# Refining an antibody Fv against YedF

The target is YedF, a sulfurtransferase-like selenium metabolism protein from Clostridia; the sequence shown may be one domain of it. The site spans a helical face, neighbouring loops and strands, and mixes hydrophobic with charged side chains.

Target sequence: MVWSDSDSKLFVDMRGCWDIQKIFSVLKDVEEERISHAVAVLDSEGKAGAVADMAKERNLKVKVQKNHPDFYVHIDKIEEEEDLTRLSPELGSEFQQVFVVSSAFLGRGDDELGRLLMEDFLRELSHSEVVPQSVVFINSGVKLLCEESNVLQELMYLEKRKVGVFACEKSLDKYGLRQKLCVGTPIKIYNLVNYLASANKVVTLC

Starting antibody variable domains: VH: DVQLQESGPGLVKPSQSLSLTCSVTGYSITGPNYWNWIRQFPGNKLEWMGYISYDGETDYNPSLKNRVSITRDTSKNQFFLKLNSVTAEDTARYYCTRGLNYLDYWGQGTLVTVSA VL: DIVMTQSQKFMSTSVGDRVSITCKASQNINQNLAWYQQKPGQSPKLLIYSAMLDYTGVPDRFTGSGSGTDFTLTINNMKSEDLADYFCQQGRSDPLTFGAGTKLELK

Predicted starting complex, target first:
Amino acid sequence: MVWSDSDSKLFVDMRGCWDIQKIFSVLKDVEEERISHAVAVLDSEGKAGAVADMAKERNLKVKVQKNHPDFYVHIDKIEEEEDLTRLSPELGSEFQQVFVVSSAFLGRGDDELGRLLMEDFLRELSHSEVVPQSVVFINSGVKLLCEESNVLQELMYLEKRKVGVFACEKSLDKYGLRQKLCVGTPIKIYNLVNYLASANKVVTLC
Amino acid sequence: DVQLQESGPGLVKPSQSLSLTCSVTGYSITGPNYWNWIRQFPGNKLEWMGYISYDGETDYNPSLKNRVSITRDTSKNQFFLKLNSVTAEDTARYYCTRGLNYLDYWGQGTLVTVSA
Amino acid sequence: DIVMTQSQKFMSTSVGDRVSITCKASQNINQNLAWYQQKPGQSPKLLIYSAMLDYTGVPDRFTGSGSGTDFTLTINNMKSEDLADYFCQQGRSDPLTFGAGTKLELK
């Protein structure tokens, strides 16, 4: 699946599909500055190396990131070093962005709609090209990590993508869910406080 | 509470296959999680051998050069290690564990000696 | 493979000391680091996950810190039951890899 954001970034999923013409098109778009950054996702090291070599031949900056089972090839136009991390933080440096799921519902109002919106949000997040460093679940949000939740597979996929998935221990205890936790790891309240306080960006889903 | 217990022969001859069983209680191996084999050599070095996931997908350490296979029997809540063509260098304590990016439950480990 | 280096193979310490065990990754692993404690005759036990989050049942005197390539496990107010081998483990990329371990001994 291919999509781009408003800042001319492109994410190209080539897993199970090897389309050289698409790769050349993406490399040309970066070279000609129609897009500022491209990420190609591949299912083998050999294919990732081939894409990296093609980008190097075009004098593009390339970085191959192994994130099992996938390989991420980041492609940029070479630029002067000064202040690049400040101008494009989401491209150059990994920073700690944390999502806080504060309830089983996304938004207040109709509870049935709130449940559906949270489930849909987490499904879309699990396949999103941009993901947070971690997702922390508190209060009734911990129910989403427990038995009978409809999003357990999506949350496991987030973990496979190296997104931390953490459940407030006090919330699990209050709801009697400690032994029913299926995905993620309990997090103590003082660790939760320190973790959020040290994050670069915190997004709370109310 | 989740418990893991390794079992199998403690002595294996060179060039034969090592076969171990991990019996899991307190959690279904088809529930959301990953089931690993780890070994610890004399001198304490730890090596991840691979996992089998809740849905049966496997991933192996490339260093084992396709000598390793991990399978399961969901009806017995067990998963298995098979390591082919063993040598004395495969002498180690073998653990089964649970987890993906960090390992929260470990069995007690079983010593396997490879000796003629 | 990501190489995990624990440069301190042995550390001599006394009860009550503050002890710091270091671990270095050969490449950026973000916060995907775990620490394990292994006492003689026992299996490893998870102490710290995600570099700084202590696992259930772990005493407050254990803290983890670091990000990227440099990580530290700190034991404040060391106790005799803390004499063990300590291993770091990266979870950023398969295969999972471990440090060689650091053994705490009484001075």

The prefixes H: and L: mark the antibody's heavy and light chains, and target residues carry no prefix. Numbering is sequential along each chain, not by an antibody scheme. All structures and outcomes here are computed, and none has been tested in the laboratory.

Initially, the heavy chain meets the helix bearing Leu152, Met156, Glu159 and Lys160. The light chain's second binding loop, CDR-L2, lies near Phe166, Thr185 and Lys188. Each mutant is made from, and compared with, the best design so far.

## Mutant 1: H:L100Q and L:Y55F

With H:L100Q and L:Y55F, computed binding goes down sharply. H:Leu100, in CDR-H3, originally packs against Glu159 and Lys160, while L:Tyr55 rests on Thr185. Glutamine puts a polar amide where leucine could cover the hydrocarbon stems of charged residues, and phenylalanine lacks tyrosine's hydroxyl. The mutant has no reliable modelled placement, and either substitution could be responsible.

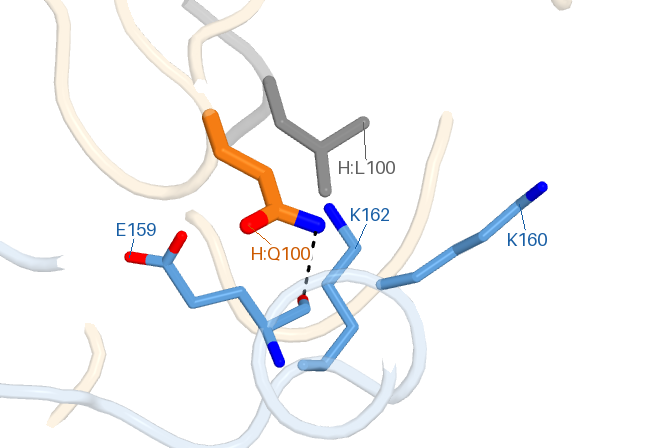
H:L100Q near Glu159, Lys160 and Lys162, with the old side chain gray, the new one orange and target residues blue. Dashes in these pictures mark polar contacts in a single prediction; some don't hold up in repeat predictions, and the text doesn't count them.

## Mutant 2: H:Y34S and L:Y55W

Pairing H:Y34S with L:Y55W sends computed binding far down. Serine removes the CDR-H1 ring that packs against Met156, and tryptophan puts a larger ring in place of the one on Thr185. Lost packing and crowding are both plausible, but no dependable complex emerges to distinguish them.

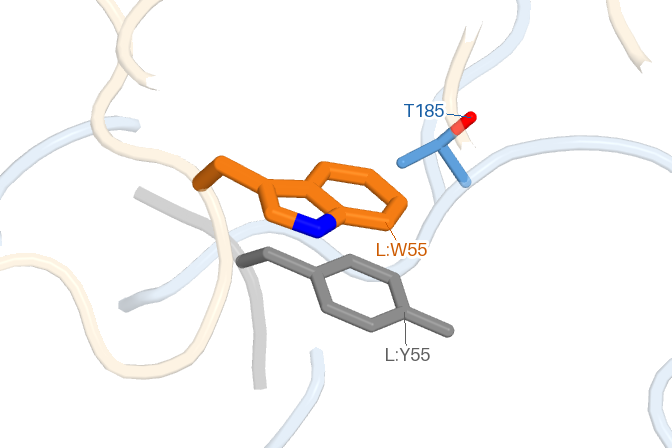
L:Y55W beside Thr185.

## Mutant 3: H:Y102H

H:Y102H leaves computed binding essentially unchanged. The CDR-H3 tyrosine both packs against Thr185 and hydrogen-bonds to it. Histidine keeps the bond but loses the packing, suggesting that a smaller polar ring suffices here. The starting design is kept.

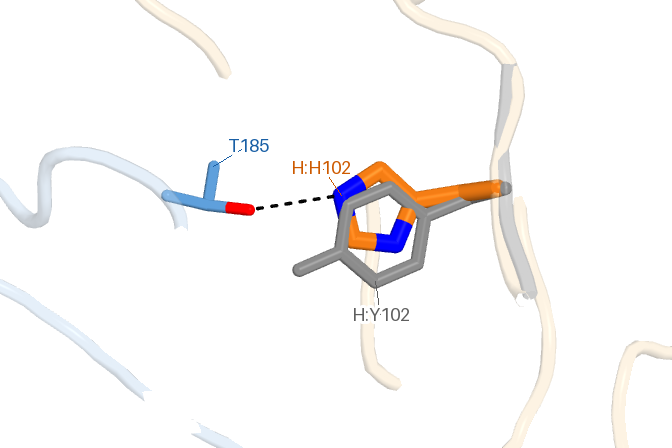
H:Y102H beside Thr185, with the old binder laid onto the new pose.

## Mutant 4: H:D59Y and L:R92Y

Computed binding goes down with H:D59Y and L:R92Y. Position H:59, in CDR-H2, has no lasting target contact in either form, and L:92, in CDR-L3, only grazes Lys162. Elsewhere, L:Leu53 gains packing on Tyr195 and the L:Asp54 backbone bonds to Asn191, but H:Glu57 loses its salt bridge to Lys160. That loss may contribute, although neither substitution can be singled out.

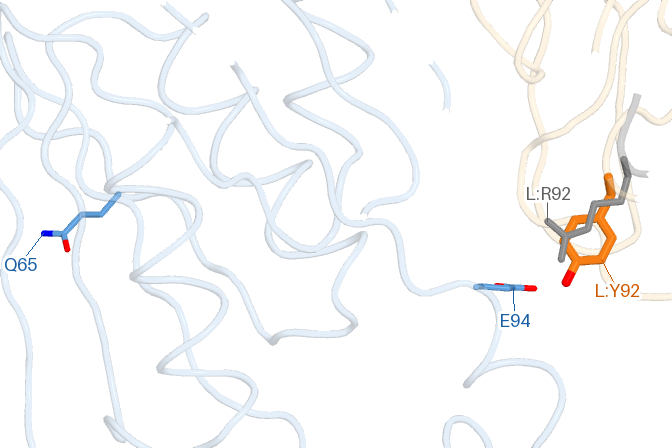
L:R92Y with Gln65 and Glu94.

## Mutant 5: L:Y49W

On its own, L:Y49W makes computed binding go down steeply. This framework tyrosine packs against Phe166 and Thr185 and hydrogen-bonds to the Pro186 backbone. With tryptophan, the antibody finds no convincing position on the target. The likely explanation is a close fit to the strands that needs tyrosine's size, its hydroxyl, or both.

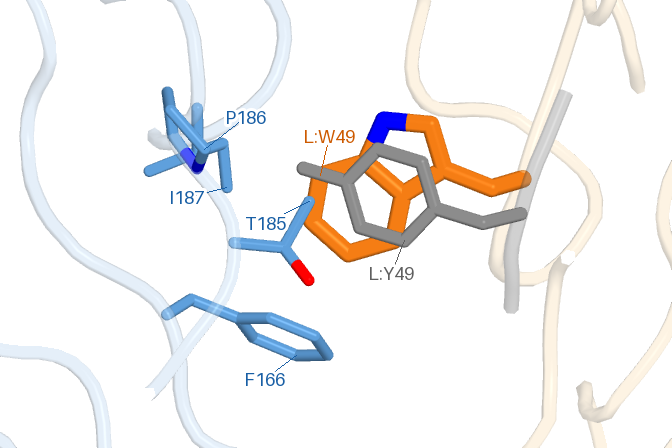
L:Y49W with Phe166, Thr185, Pro186 and Ile187.

## Mutant 6: H:N33I and L:N32W

The combination of H:N33I and L:N32W brings computed binding down heavily. The original asparagines, in CDR-H1 and CDR-L1, merely brush Met156 and Lys162, respectively. Both replacements are more hydrophobic, and tryptophan is much larger. The modelled complex becomes unreliable, and such faint original contacts do not explain why.

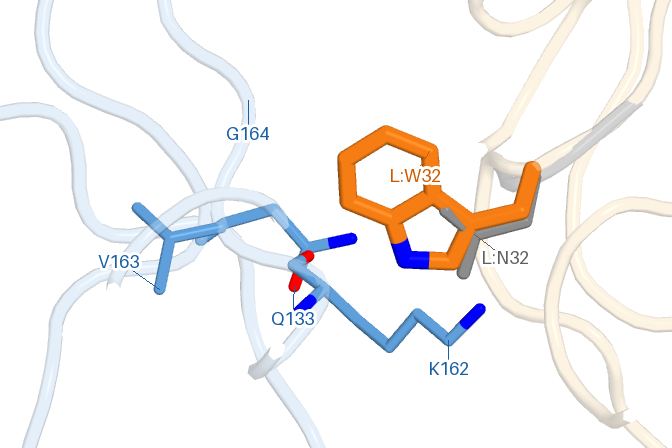
L:N32W laid onto the earlier design's pose, near Gln133, Lys162, Val163 and Gly164.

## Mutant 7: H:D59G

Computed binding goes down when H:D59G is made alone. Neither aspartate nor glycine holds a steady contact with the target. The light chain even gains contacts with Tyr195, Asn191 and Lys188, so the interface does not account for the decline. Since mutant 4 also removes this aspartate, it may have an indirect role, perhaps in supporting CDR-H2.

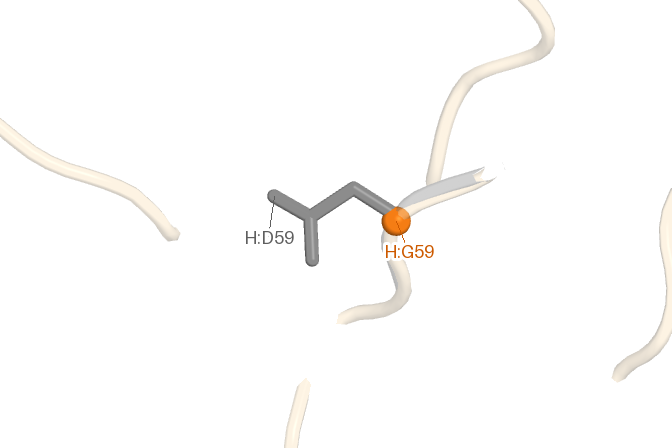
H:D59G, with the old binder laid onto the new pose and no target residue close enough to draw.

## Mutant 8: H:N33E and H:Y102R

Together, H:N33E and H:Y102R drive computed binding down a long way. Glutamate adds a negative charge at the fringe of Met156, and arginine replaces the ring that packs and bonds at Thr185 with a long, positive side chain. Charges are costly to bury without partners, but with no trustworthy pose, this explanation remains a guess for either position.

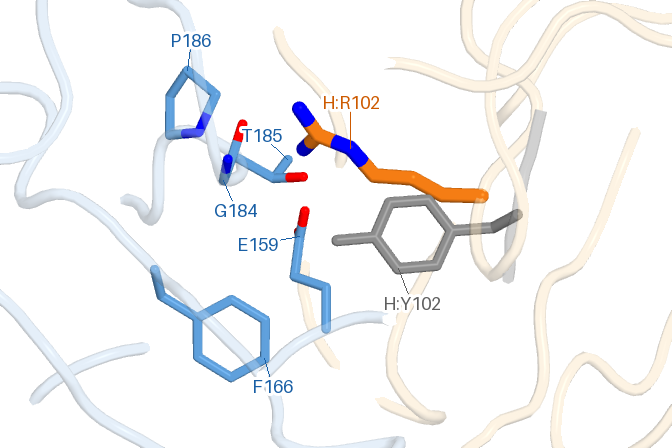
H:Y102R laid onto the earlier design's pose, among Glu159, Phe166, Gly184, Thr185 and Pro186.

## Mutant 9: L:N32H and L:L53F

With L:N32H and L:L53F, computed binding goes up. Where asparagine only skims Lys162, L:His32 packs against it and hydrogen-bonds to its backbone. In CDR-L2, L:Phe53 keeps leucine's contacts with Phe166, Ile187 and Asn191 and also reaches Tyr195, as suits a broad ring on a largely hydrophobic patch. L:Gln31 gains packing on Gln133 too. The shares of credit are unknown, and both substitutions are carried forward.

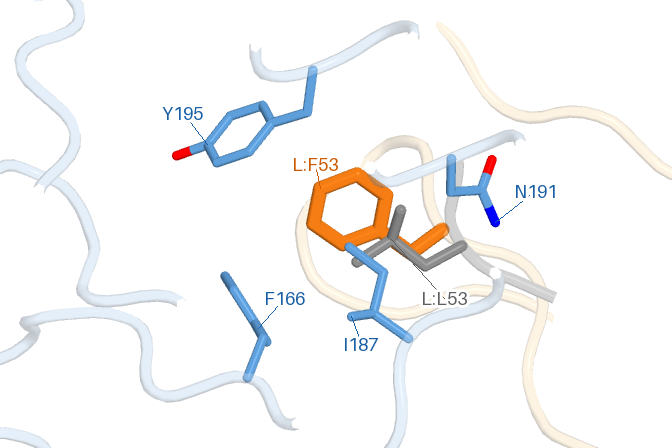
L:L53F with Phe166, Ile187, Asn191 and Tyr195.

## Mutant 10: H:P32V

Computed binding goes up with H:P32V. The CDR-H1 proline packs against Leu152, Met156, Cys182 and Val183, and valine keeps all but Cys182. That cysteine now meets H:Tyr27, while its backbone hydrogen-bonds to H:Asn33; H:Tyr54 loses its packing on Met156. Removing proline's backbone constraint may let the loop settle more favorably while preserving hydrophobic contact. This mutant becomes the best design so far.

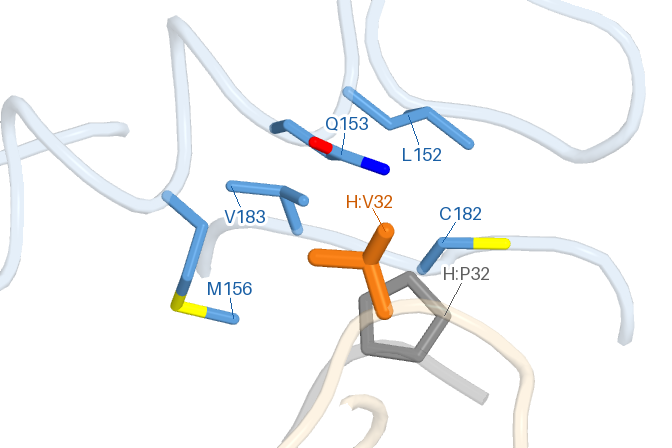
H:P32V with Leu152, Gln153, Met156, Cys182 and Val183.

## Mutant 11: H:Y51R and L:G91R

Introducing H:Y51R and L:G91R takes computed binding down. H:Tyr51, in CDR-H2, hydrogen-bonds to Lys160, whereas arginine makes no stable contact. Position L:91, in CDR-L3, keeps its backbone bond to Lys162, but the L:Tyr55 backbone bond to Lys188 disappears. Both substitutions put positive charge near target lysines, so repulsion may compound the lost bonds.

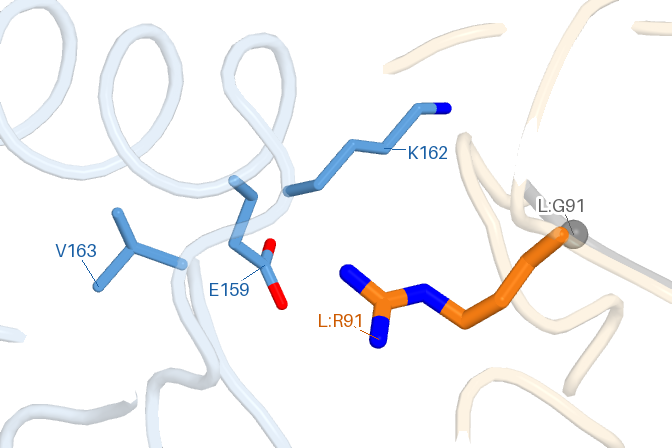
L:G91R near Glu159, Lys162 and Val163.

## Mutant 12: H:R98W and L:F53L

Computed binding goes down greatly with H:R98W and the reversion L:F53L. In CDR-H3, arginine scarcely reaches Leu181, and tryptophan only grazes Leu181 and Cys182. The antibody shifts on the target: L:Leu53 keeps Phe166 and Asn191 but loses Ile187 and Tyr195, while H:Asn33 gains packing on Met156. Leucine reaches Ile187 in the starting design, so the bulky tryptophan may contribute to the displacement.

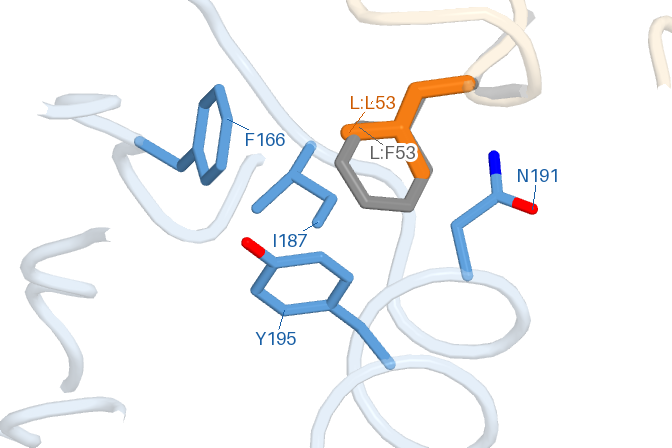
L:F53L with Phe166, Ile187, Asn191 and Tyr195.

## Mutant 13: H:I29V and H:Y102H

When H:I29V accompanies H:Y102H, computed binding goes up. Position H:29, in CDR-H1, has no consistent target contact before or after. H:Tyr102 has only marginal contact with Thr185 by this stage, and histidine restores a hydrogen bond. H:Tyr27 also gains a bond to the Cys182 backbone. Histidine is neutral in mutant 3, so the gain may reflect its changed surroundings, an effect of valine on the loop, or both. The two substitutions are retained.

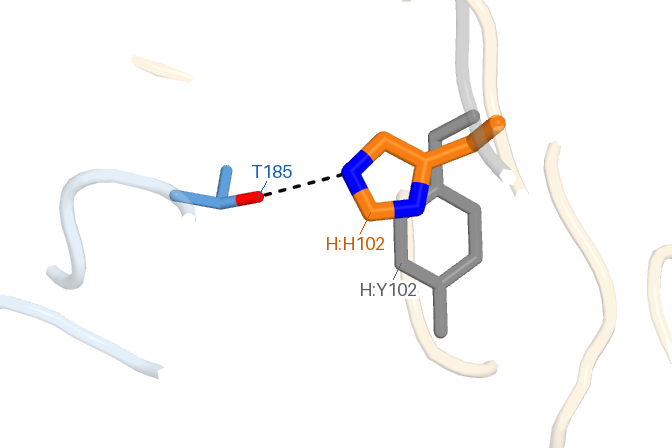
H:Y102H beside Thr185.

## Mutant 14: L:Y55D

L:Y55D makes computed binding go down drastically. Aspartate keeps the backbone bond to Lys188 but loses tyrosine's packing on Thr185, and neighbouring L:Asp54 loses its packing on Tyr190. New packing of H:His102 on Thr185 does not make up the difference. The tyrosine probably helps seat CDR-L2, though the poor results with phenylalanine and tryptophan here involve second substitutions and cannot confirm this.

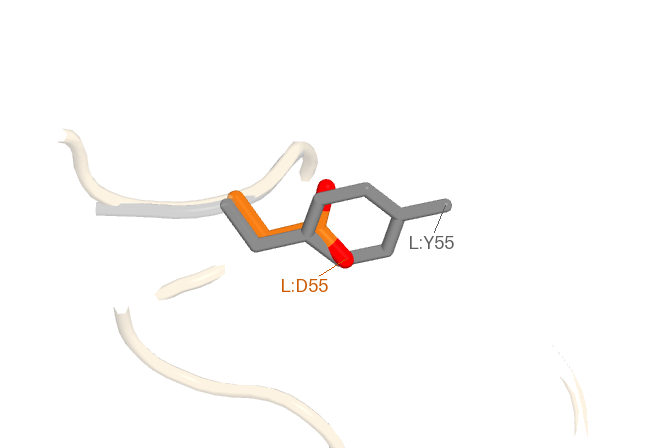
L:Y55D, with the old binder laid onto the new pose and no target residue near enough to show.

## Mutant 15: L:F53L and L:D54Q

Combining L:F53L with L:D54Q sends computed binding down. Leucine gives up the contact with Tyr195. L:Asp54 forms a salt bridge to Lys188, packs against it and Tyr190, and hydrogen-bonds to Tyr190 and Asn191; uncharged glutamine only packs and bonds with Lys188. L:Asp60 takes up a salt bridge to that lysine and L:Gln31 bonds to Gln133, but L:Tyr55 loses its backbone bond. Reduced packing and a thinner polar network could both matter.

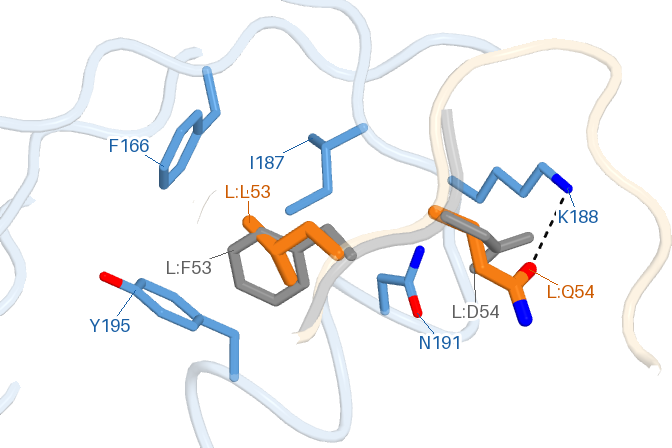
L:F53L and L:D54Q with Phe166, Ile187, Lys188, Asn191 and Tyr195, the old binder laid onto the new pose.

## Mutant 16: L:T56S

Computed binding holds about level with L:T56S. Threonine and serine both hydrogen-bond to Glu169 and Arg178, which suggests that the hydroxyl does the work at this CDR-L2 position and the methyl group adds little. Threonine stays in the best design so far.

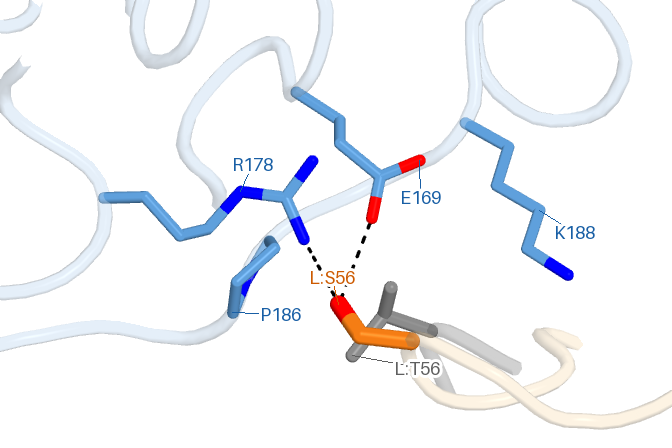
L:T56S with Glu169, Arg178, Pro186 and Lys188.

## Mutant 17: H:Y54N and L:G91Q

With H:Y54N and L:G91Q, computed binding goes down. In CDR-H2, asparagine trades tyrosine's packing on Gln153 for a hydrogen bond, while L:Gln91 keeps the backbone bond to Lys162. H:Leu100 gains packing on Met156, but L:Gln31 leaves Gln133, and H:Tyr27 and L:His32 lose their bonds to the target backbone. As in mutant 11, a side chain at L:91 adds no contact and may disturb its neighbours, though it is never tested alone.

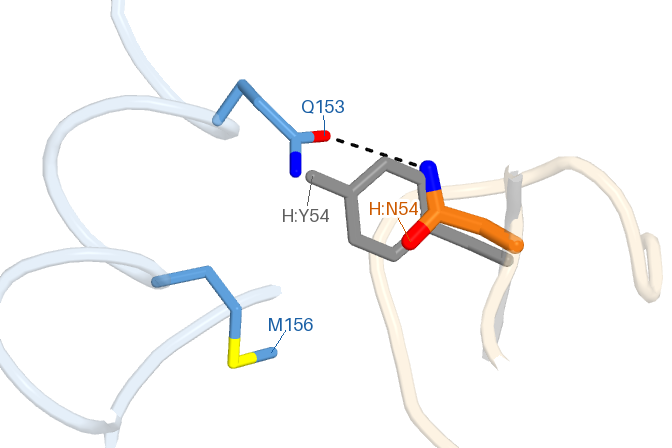
H:Y54N with Gln153 and Met156.

## The final design

The best design overall is mutant 13, carrying H:I29V, H:P32V, H:Y102H, L:N32H and L:L53F. Its computed binding is far above that of the starting design, and its interface is predicted with confidence.

Final sequences: VH: DVQLQESGPGLVKPSQSLSLTCSVTGYSVTGVNYWNWIRQFPGNKLEWMGYISYDGETDYNPSLKNRVSITRDTSKNQFFLKLNSVTAEDTARYYCTRGLNHLDYWGQGTLVTVSA VL: DIVMTQSQKFMSTSVGDRVSITCKASQNINQHLAWYQQKPGQSPKLLIYSAMFDYTGVPDRFTGSGSGTDFTLTINNMKSEDLADYFCQQGRSDPLTFGAGTKLELK

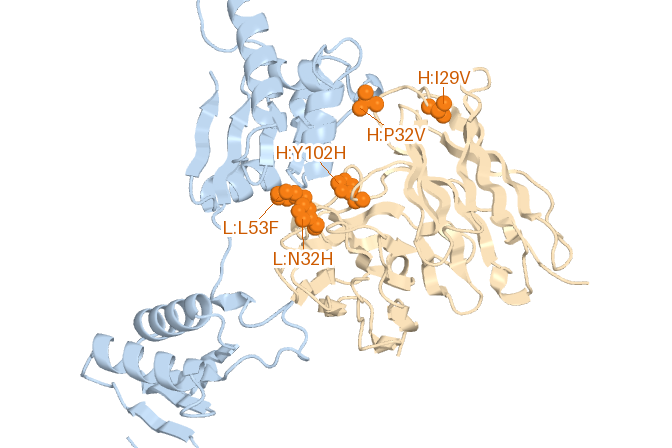
The whole final complex, with the target pale blue, the antibody pale orange and the side chains that differ from the start as orange spheres.

## What this target wants from a binder

Around the target's strands, the predictions favor aromatic packing: L:Tyr49 on Phe166 and Thr185, L:Tyr55 on Thr185, and L:Phe53 reaching from Phe166 and Ile187 to Tyr195. Polar partners border these rings. L:Asp54 supplies a negative charge for Lys188, a small hydroxyl at L:56 serves Glu169 and Arg178, and H:His102 bonds to Thr185.

On the helical face, the predictions favor a compact hydrophobic residue, valine, at H:32 against Leu152, Met156 and Val183. The best design also keeps H:Tyr34 on Met156, H:Leu100 along Glu159 and Lys160, and H:Tyr51 bonded to Lys160. H:Tyr27, H:Asn33, H:Asn101 and L:His32 offer hydrogen bonds to the target backbone.

The clearest things to avoid are tryptophan at L:49, aspartate at L:55 and glycine at H:59, each of which lowers computed binding alone. Paired substitutions argue more tentatively against arginines near Lys160 and Lys162, replacing L:Gly91, and adding tryptophan at lightly contacting positions. Overall, the predictions favor modest changes that extend packing or add backbone hydrogen bonds while leaving the existing tyrosine contacts in place.